# Substitutions in a minibinder against a DUF6869 domain-containing protein

The starting design is a 93-residue minibinder that rests mainly one strand and one helix against its target, a DUF6869 domain-containing protein from Pseudomonadota.

Target: MESLSPSEIAEKWIQAWSGTEPPAVGAGVGASRLDWELPRENQELCLESIINVLARIDGSSLNRLLSVLAAGSLEDLLAVNGYVVVEQVEVLARRSLELRLLLNGVWDRTIKPDVLSKLAKYRNQRW

Starting design: MSYDVEFLKIEKDEKGRRVLVFRATSPKYELIGKAIYDPEKILTTIIVKKPDGKEYRIDRSYNEDVKKLSDEELLKLAKERINHILSVFFPVQ

Folding the sequences together gives this model.
């Protein structure tokens, strides 16, 4: 089994989601680890991989990959492990307009109110 | 929201999880699907099928305690959630 870097995880995720539909179930083209495993089991790698996706796509304006990343991996990370990661997310959001754009796309009903409160100043332009 | 979501029935599977069977319609897609609510794993599994038979699985987390929700309350929550998920993952543009 080969260990993938955040950069490699990001590249595979972008490839899987570049079409107009989700990857099909059971096609051998599976969802990236970023879609299920990492938000739940490795929060640091998950967040690093999200940042690596943002570095590779046009994160300055809305697009499908931003929508999927926000409503998928970032939402899951905050919903399951929000208390663990919220301070690191705040630090990164101070310096990343792309992460702020992404945070504004996260659906808030799945996230604990305390976590949302800490991120509130970066989510003023929710899309 | 891009989708008109109509619930067809509520079932229970072998593990006692509520399974919401739905039809979701937009200008681009007509999807038949089910949303499986697993309160023990904080998980909603959404499986949708296109008319050509291709299936897609979307697993999303949630933080609401759905065990406390009546069927009617769960359907209301799920309608909003399914609309959101399908609008993101099956966009109609």
């Amino acid at each position: 089994m080969e260990s993938l870097s955040p950069s490699e995880i990001a590249e595979k995720w972008i490839q899987a989601w570049s079409g107009t539909e989700p990857p099909a179930v059971g096609a051998g083209v599976g969802a990236s680890r970023l879609d299920w495993e990492l938000p739940r089991e490795n929060q640091e790698l998950c967040l690093e991989s999200i940042i690596n996706v943002l570095a590779r796509i046009d994160g300055s304006s809305l697009n499908r990959l931003l929508s999927v990343l926000a409503a998928g991996s970032l939402e899951d990370l905050l919903a399951v492990n929000g208390y663990v990661v919220v301070e690191q997310v705040e630090v990164l959001a101070r310096r990343s307009l792309e992460l702020r754009l992404l945070l504004n796309g996260v659906w808030d009903r799945t996230i604990k109110p305390d976590v949302l409160s800490k991120l509130a100043k970066y989510r003023n332009q929710r899309w | 929201m891009s989708y008109d979501v109509e619930f067809l029935k509520i079932e229970k599977d072998e593990k006692g999880r509520r399974v919401l069977v739905f039809r979701a319609t937009s200008p681009k897609y007509e999807l038949i699907g089910k949303a499986i609510y697993d309160p023990e794993k904080i998980l909603t599994t959404i499986i949708v099928k296109k008319p050509d038979g291709k299936e897609y699985r979307i697993d999303r987390s949630y933080n609401e305690d759905v065990k406390k929700l009546s069927d009617e309350e769960l359907l209301k929550l799920a309608k909003e959630r399914i609309n959101h998920i399908l609008s993101v993952f099956f966009p109609v543009q």

All structures here are computed, so every effect on binding is a prediction rather than a measurement.

On binder strand 5, Y56 lies against a target loop at P22 and A24, D59 meets target W36, and R60 and S61 reach target D76 and R40, respectively. On binder helix 2, E80, R81 and H84 gather around target W107, while V88 and F89 cover target V68. Each variant is compared with the working design, the best one so far.

## E80I and R81F

Predicted affinity after E80I and R81F stays about level with the starting design. Both helix positions keep touching target W107 but give up their salt bridges, E80 to target R109 and R81 to target E75. Nonpolar packing may offset that loss. Neither substitution is kept.

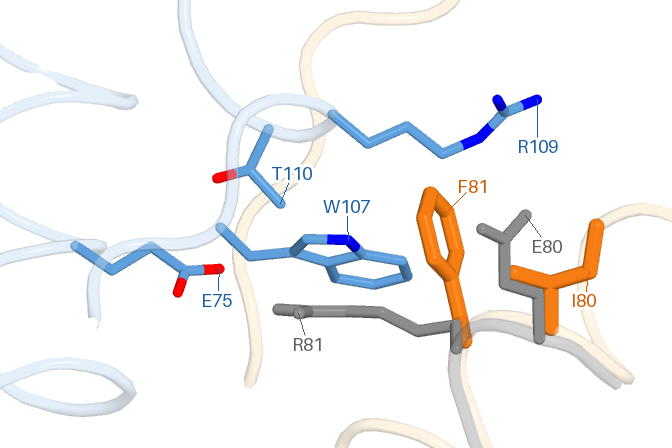
E80I and R81F near target E75, W107 and R109, with old side chains gray, new ones orange and target residues blue. Dashes in these pictures mark polar contacts in a single prediction; some don't hold up in repeat predictions, and the text doesn't count them.

## E80W and H84L

The E80W/H84L variant's modelled grip is far looser than before. Both original residues lie against target W107, and E80 also pairs with target R109. The variant cannot be placed reliably on the target, so its contacts offer no explanation. It is dropped.

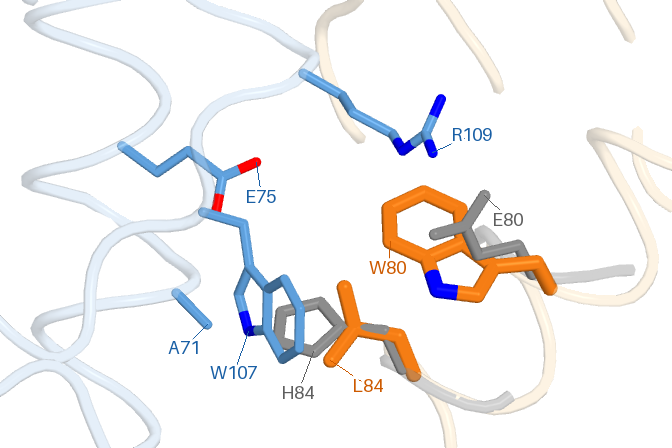
E80W and H84L with target A71, E75, W107 and R109.

## N63D and H84Y

The N63D/H84Y pair roughly retains predicted affinity. In a binder loop, D63 loses the asparagine's hydrogen bond to the backbone of target T110. On the helix, Y84 stays against target W107, adds target A71 and hydrogen-bonds to the backbone of target G105. Gain and loss may cancel, and the starting design stays.

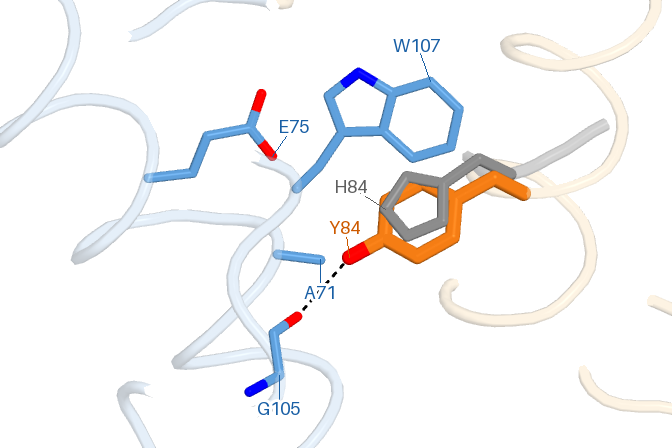
H84Y beside target A71, E75, G105 and W107.

## Y62F

With Y62F, the binder is predicted to hold the target about as tightly. Either ring at this loop position only grazes target T110, which suggests that the hydroxyl contributes little. Y62 is retained.

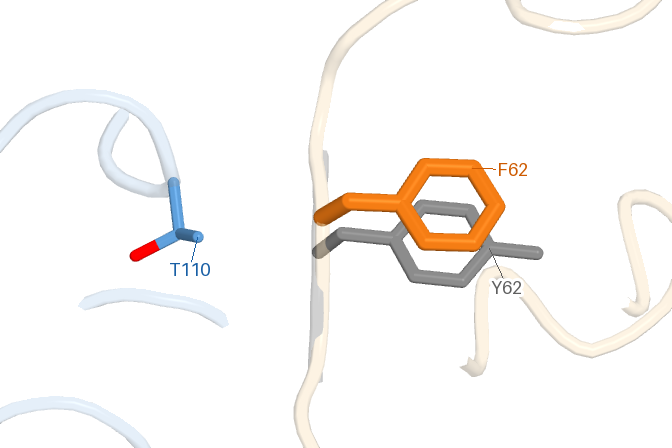
Y62F next to target T110.

## Y56F and R60Y

Computed affinity falls sharply after Y56F and R60Y. On strand 5, they remove the hydroxyl that bonds to target E21 and the positive charge that pairs with target D76. Either loss could matter, but no dependable bound arrangement emerges to show which. Both are discarded.

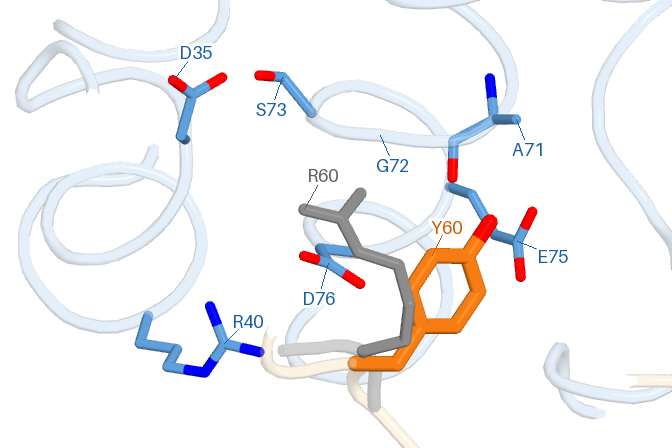
R60Y overlaid on the earlier design's pose, near target A71, G72, E75 and D76.

## R60N and H84L

The R60N/H84L variant's predicted hold is much weaker than the working design's, and its placement is uncertain. A short, neutral asparagine cannot reproduce the salt bridge to target D76, and leucine replaces the ring beside target W107. H84L has failed before, also with a partner, so neither substitution can be singled out. Neither is adopted.

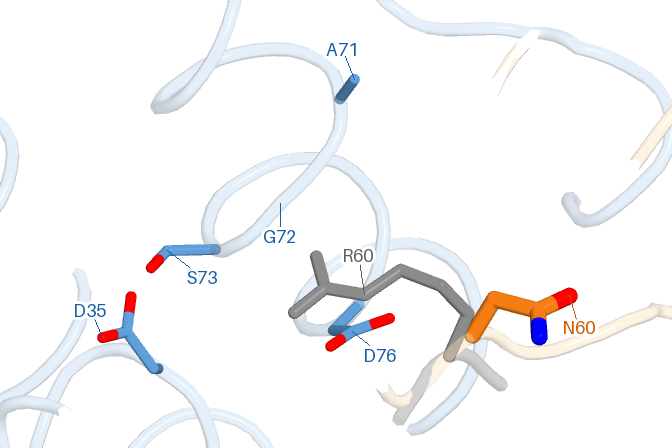
R60N superimposed on the earlier design's pose, with target A71, G72 and D76.

## R60K and S61D

Together, R60K and S61D greatly improve predicted affinity. K60 preserves the arginine's hydrogen bond to the backbone of target A71 and pairs with target E75 as well as D76. D61 replaces the serine's hydrogen bond to target R40 with a salt bridge, although it sits near the like charge of target D76.

Matching charges along strand 5 plausibly explain the gain, though the share of each substitution is unknown. Elsewhere, binder R57 gains a backbone hydrogen bond with target V25, and binder Y29 leaves target E21. This variant becomes the working design.

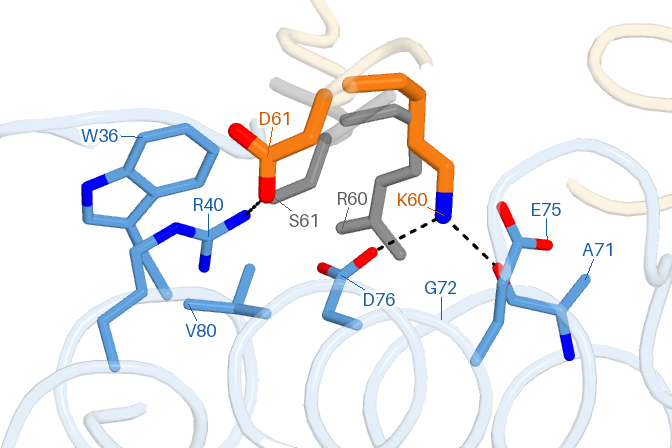
R60K and S61D among target R40, A71, E75 and D76.

## V88K

With V88K, the binder is expected to bind more tightly. The helix 2 valine touches target S67, V68 and A71. Lysine gives up target V68 but extends to target G105 and W127, hydrogen-bonding to the latter's backbone. Its long aliphatic stem and polar tip seem to suit a site that offers both packing and a backbone acceptor. V88K is carried forward.

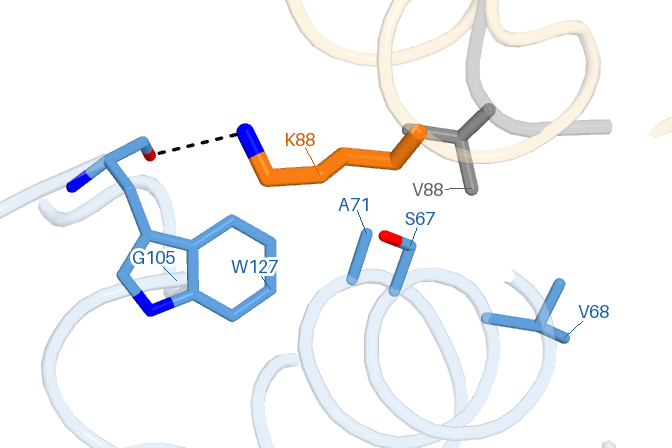
V88K with target S67, V68, A71, G105 and W127.

## I58V and D59P

Modelled affinity drops steeply following I58V and D59P. Binder position 58 is peripheral with either residue. D59, however, shares a backbone hydrogen bond with target V25, whereas P59 lies against target W17, D35 and W36 in a shifted pose. Binder R57 loses its backbone bond to target V25 too. Proline lacks an amide hydrogen and probably disrupts this pairing. The variant is rejected.

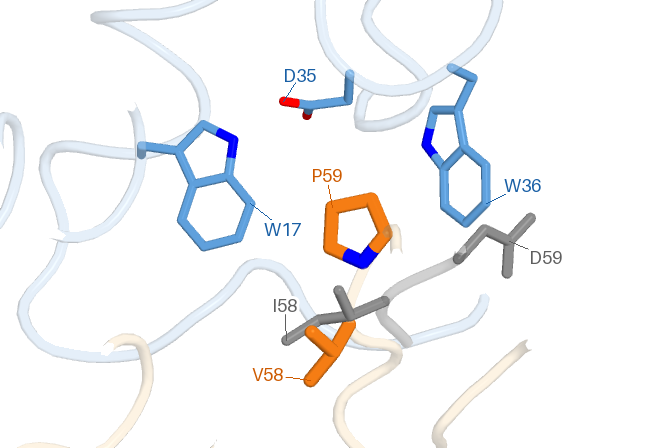
I58V and D59P near target W17, D35 and W36, with the old binder laid onto the new pose.

## L43P and D59H

The L43P/D59H variant's computed grip is looser. On strand 4, P43 loses the leucine's contact with target W36. H59 still touches that tryptophan, but neither it nor binder R57 pairs with the backbone of target V25. A strand distorted by proline or a poorly fitting histidine could be responsible. The working design stands.

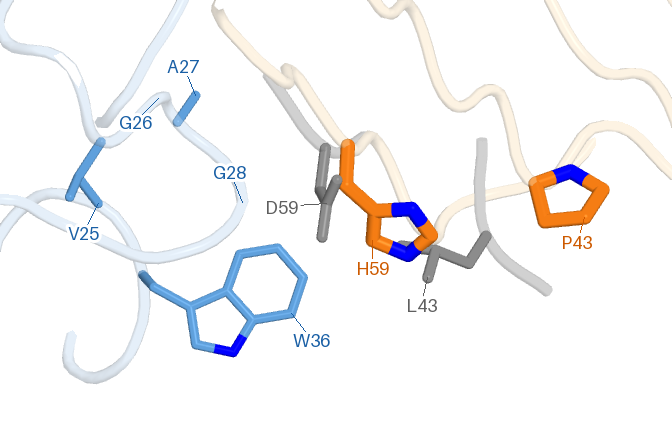
L43P and D59H with target V25, G26 and W36.

## K60Q and K88I

K60Q with K88I leaves predicted affinity greatly diminished. Glutamine lacks the charge that pairs with target E75 and D76, and isoleucine has no side-chain donor for the backbone of target W127. These are only likely causes, since the variant's position on the target is unresolved. Both lysines stay.

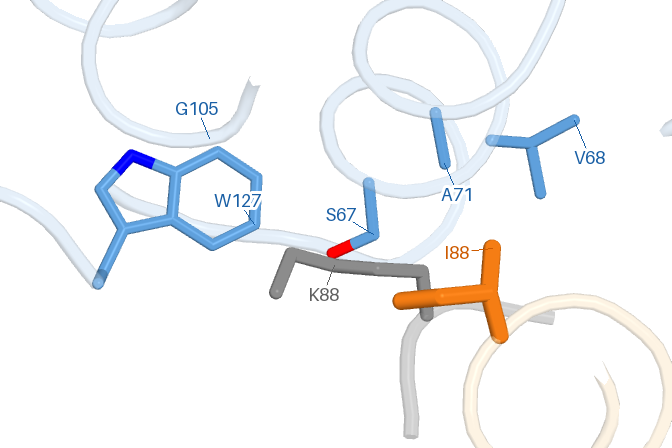
K88I beside target S67, A71, G105 and W127.

## D59P and D61G

With D59P and D61G, the binder is predicted to bind far less tightly. The backbone bonds from binder positions 57 and 59 to target V25 disappear again. G61 makes a backbone hydrogen bond to target D76 but has no side chain for target R40 or V80. Both losses probably contribute, and the pair is set aside.

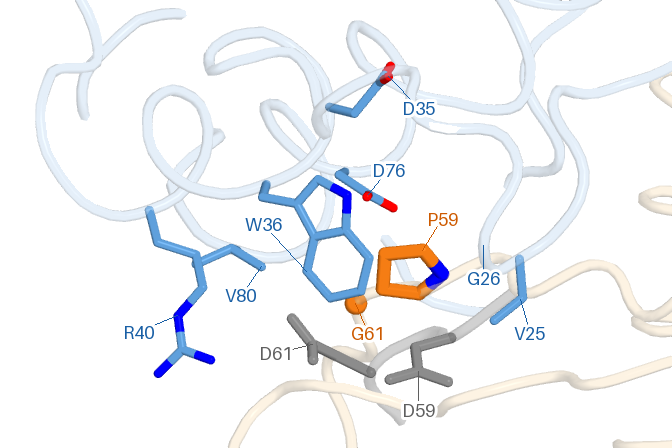
D59P and D61G near target V25, W36, R40 and D76.

## E80I and R81M

Expected affinity decreases after E80I and R81M. Both new residues still lean on target W107, but I80 cannot make the glutamate's hydrogen bond to it or the salt bridge to target R109. Those losses may contribute, although E80I was tolerated alongside R81F in the starting design, so R81M may matter more. Neither is kept.

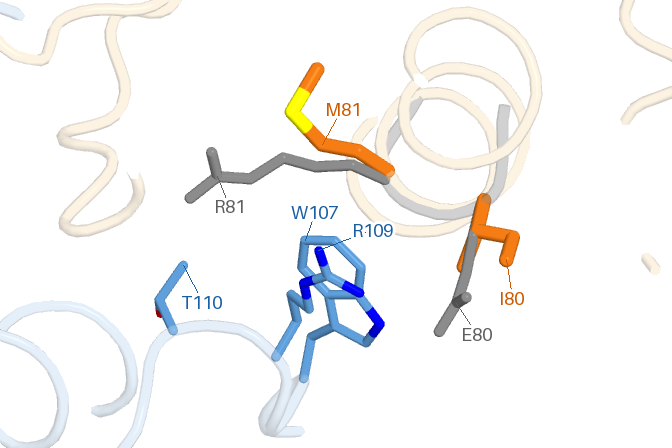
E80I and R81M with target W107, R109 and T110.

## D59Q and E80L

The D59Q/E80L variant's predicted grip is about the same as before. Q59 preserves the backbone pairing with target V25 and adds a hydrogen bond to the backbone of target A27. L80 remains against target W107 without the glutamate's polar bonds, while binder Y62 gains contacts with target D76 and A79. These changes may balance. The working design is unchanged.

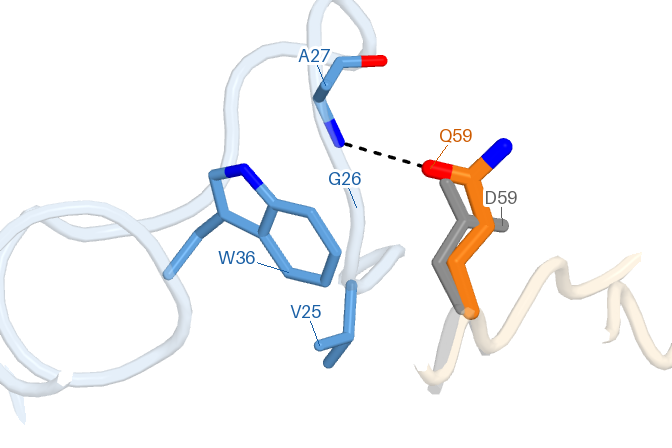
D59Q beside target V25, G26, A27 and W36.

## K76E and L77F

The K76E/L77F pair improves computed affinity. On helix 2, K76 has no lasting contact with the target, whereas E76 forms a salt bridge with target R109. F77 keeps the leucine's contacts with target W107 and R109 and also reaches target T110. The complementary charge and the broader aromatic surface may both help, and both join the working design.

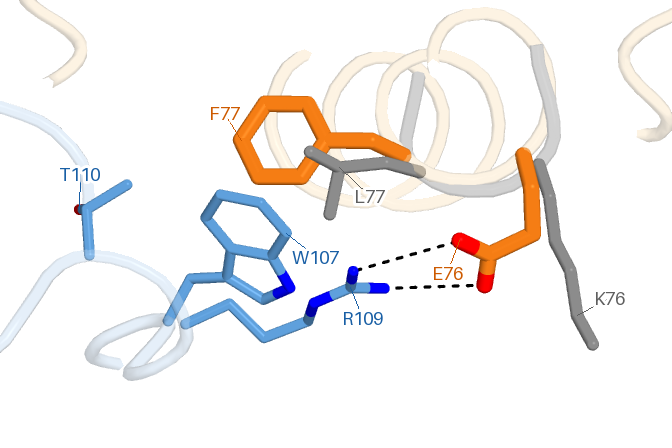
K76E and L77F against target W107, R109 and T110.

## R81M

With R81M alone, the modelled binder holds the target less tightly. Methionine touches target W107 as arginine does, so the local contacts do not explain the result. Farther away, binder R57 and D59 lose their backbone bonds to target V25, which may reflect an indirect effect on how the binder sits. R81 is retained.

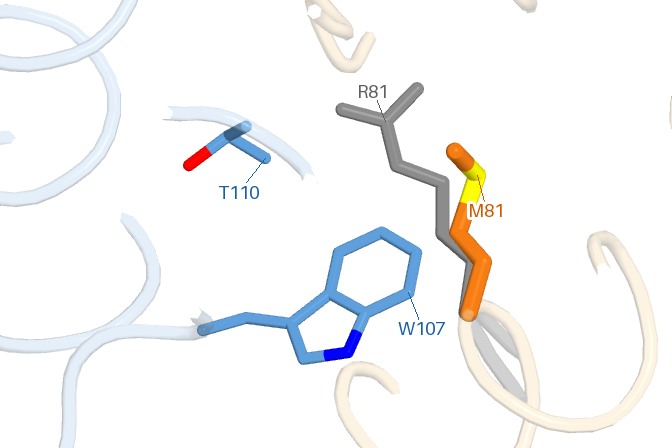
R81M near target W107 and T110.

## D61Y and K88L

Predicted affinity decreases greatly following D61Y and K88L. Y61 lies against target D76, A79 and V80 but offers target R40 a hydrogen bond in place of a salt bridge. L88 loses target G105 and W127 and only brushes the target helix around S67. The binder shifts, and its backbone pairing with target V25 breaks. Removing either charged side chain could be the cause, and the variant is dropped.

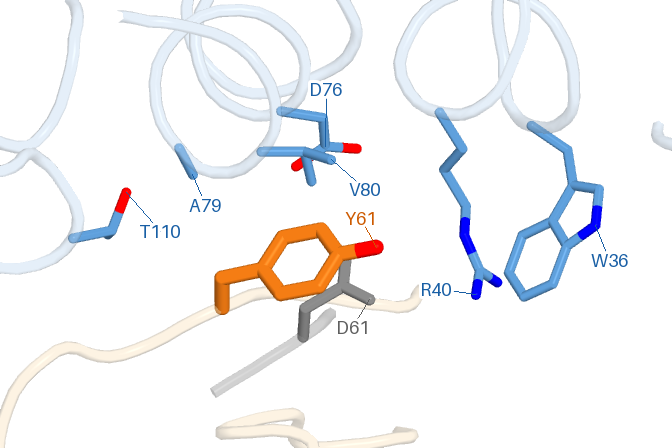
D61Y among target R40, D76, A79 and V80.

## The final design and what the target favors

The best design overall carries R60K, S61D, K76E, L77F and V88K, and is predicted to bind far more tightly than the starting design.

Final design: MSYDVEFLKIEKDEKGRRVLVFRATSPKYELIGKAIYDPEKILTTIIVKKPDGKEYRIDKDYNEDVKKLSDEELLEFAKERINHILSKFFPVQ

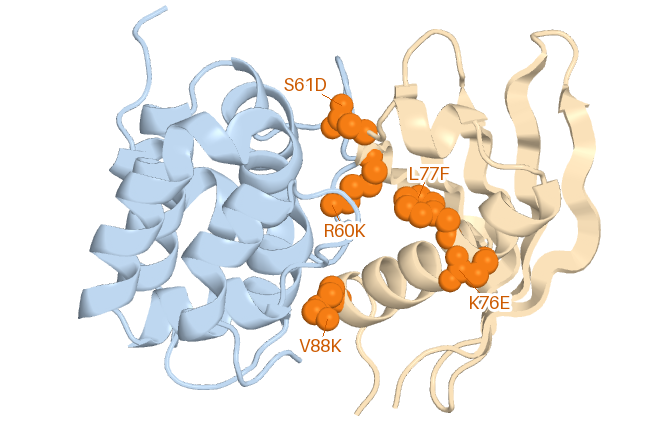
The final complex, with the target pale blue, the binder pale orange and the side chains that differ from the start as orange spheres.

On binder strand 5, the predictions favor backbone pairing from positions 57 and 59 to target V25, followed by complementary charges: lysine at 60 for target E75 and D76, and aspartate at 61 for target R40. Position 59 accepts aspartate or glutamine, both of which preserve the pairing.

On binder helix 2, they favor an acid at 76 together with an aromatic ring at 77, facing target R109 and W107. Arginine at 81 does better than methionine, and lysine at 88, which reaches target W127, does better than valine. These last two preferences rest on single substitutions, while the others come from pairs. Binder positions 62, 63, 80 and 84 tolerate some changes without a clear gain.

The predictions argue against proline in the contacting strands, against neutral replacements for binder K60, D61 and K88, and against leucine at 84, although each of these was tried only alongside another substitution.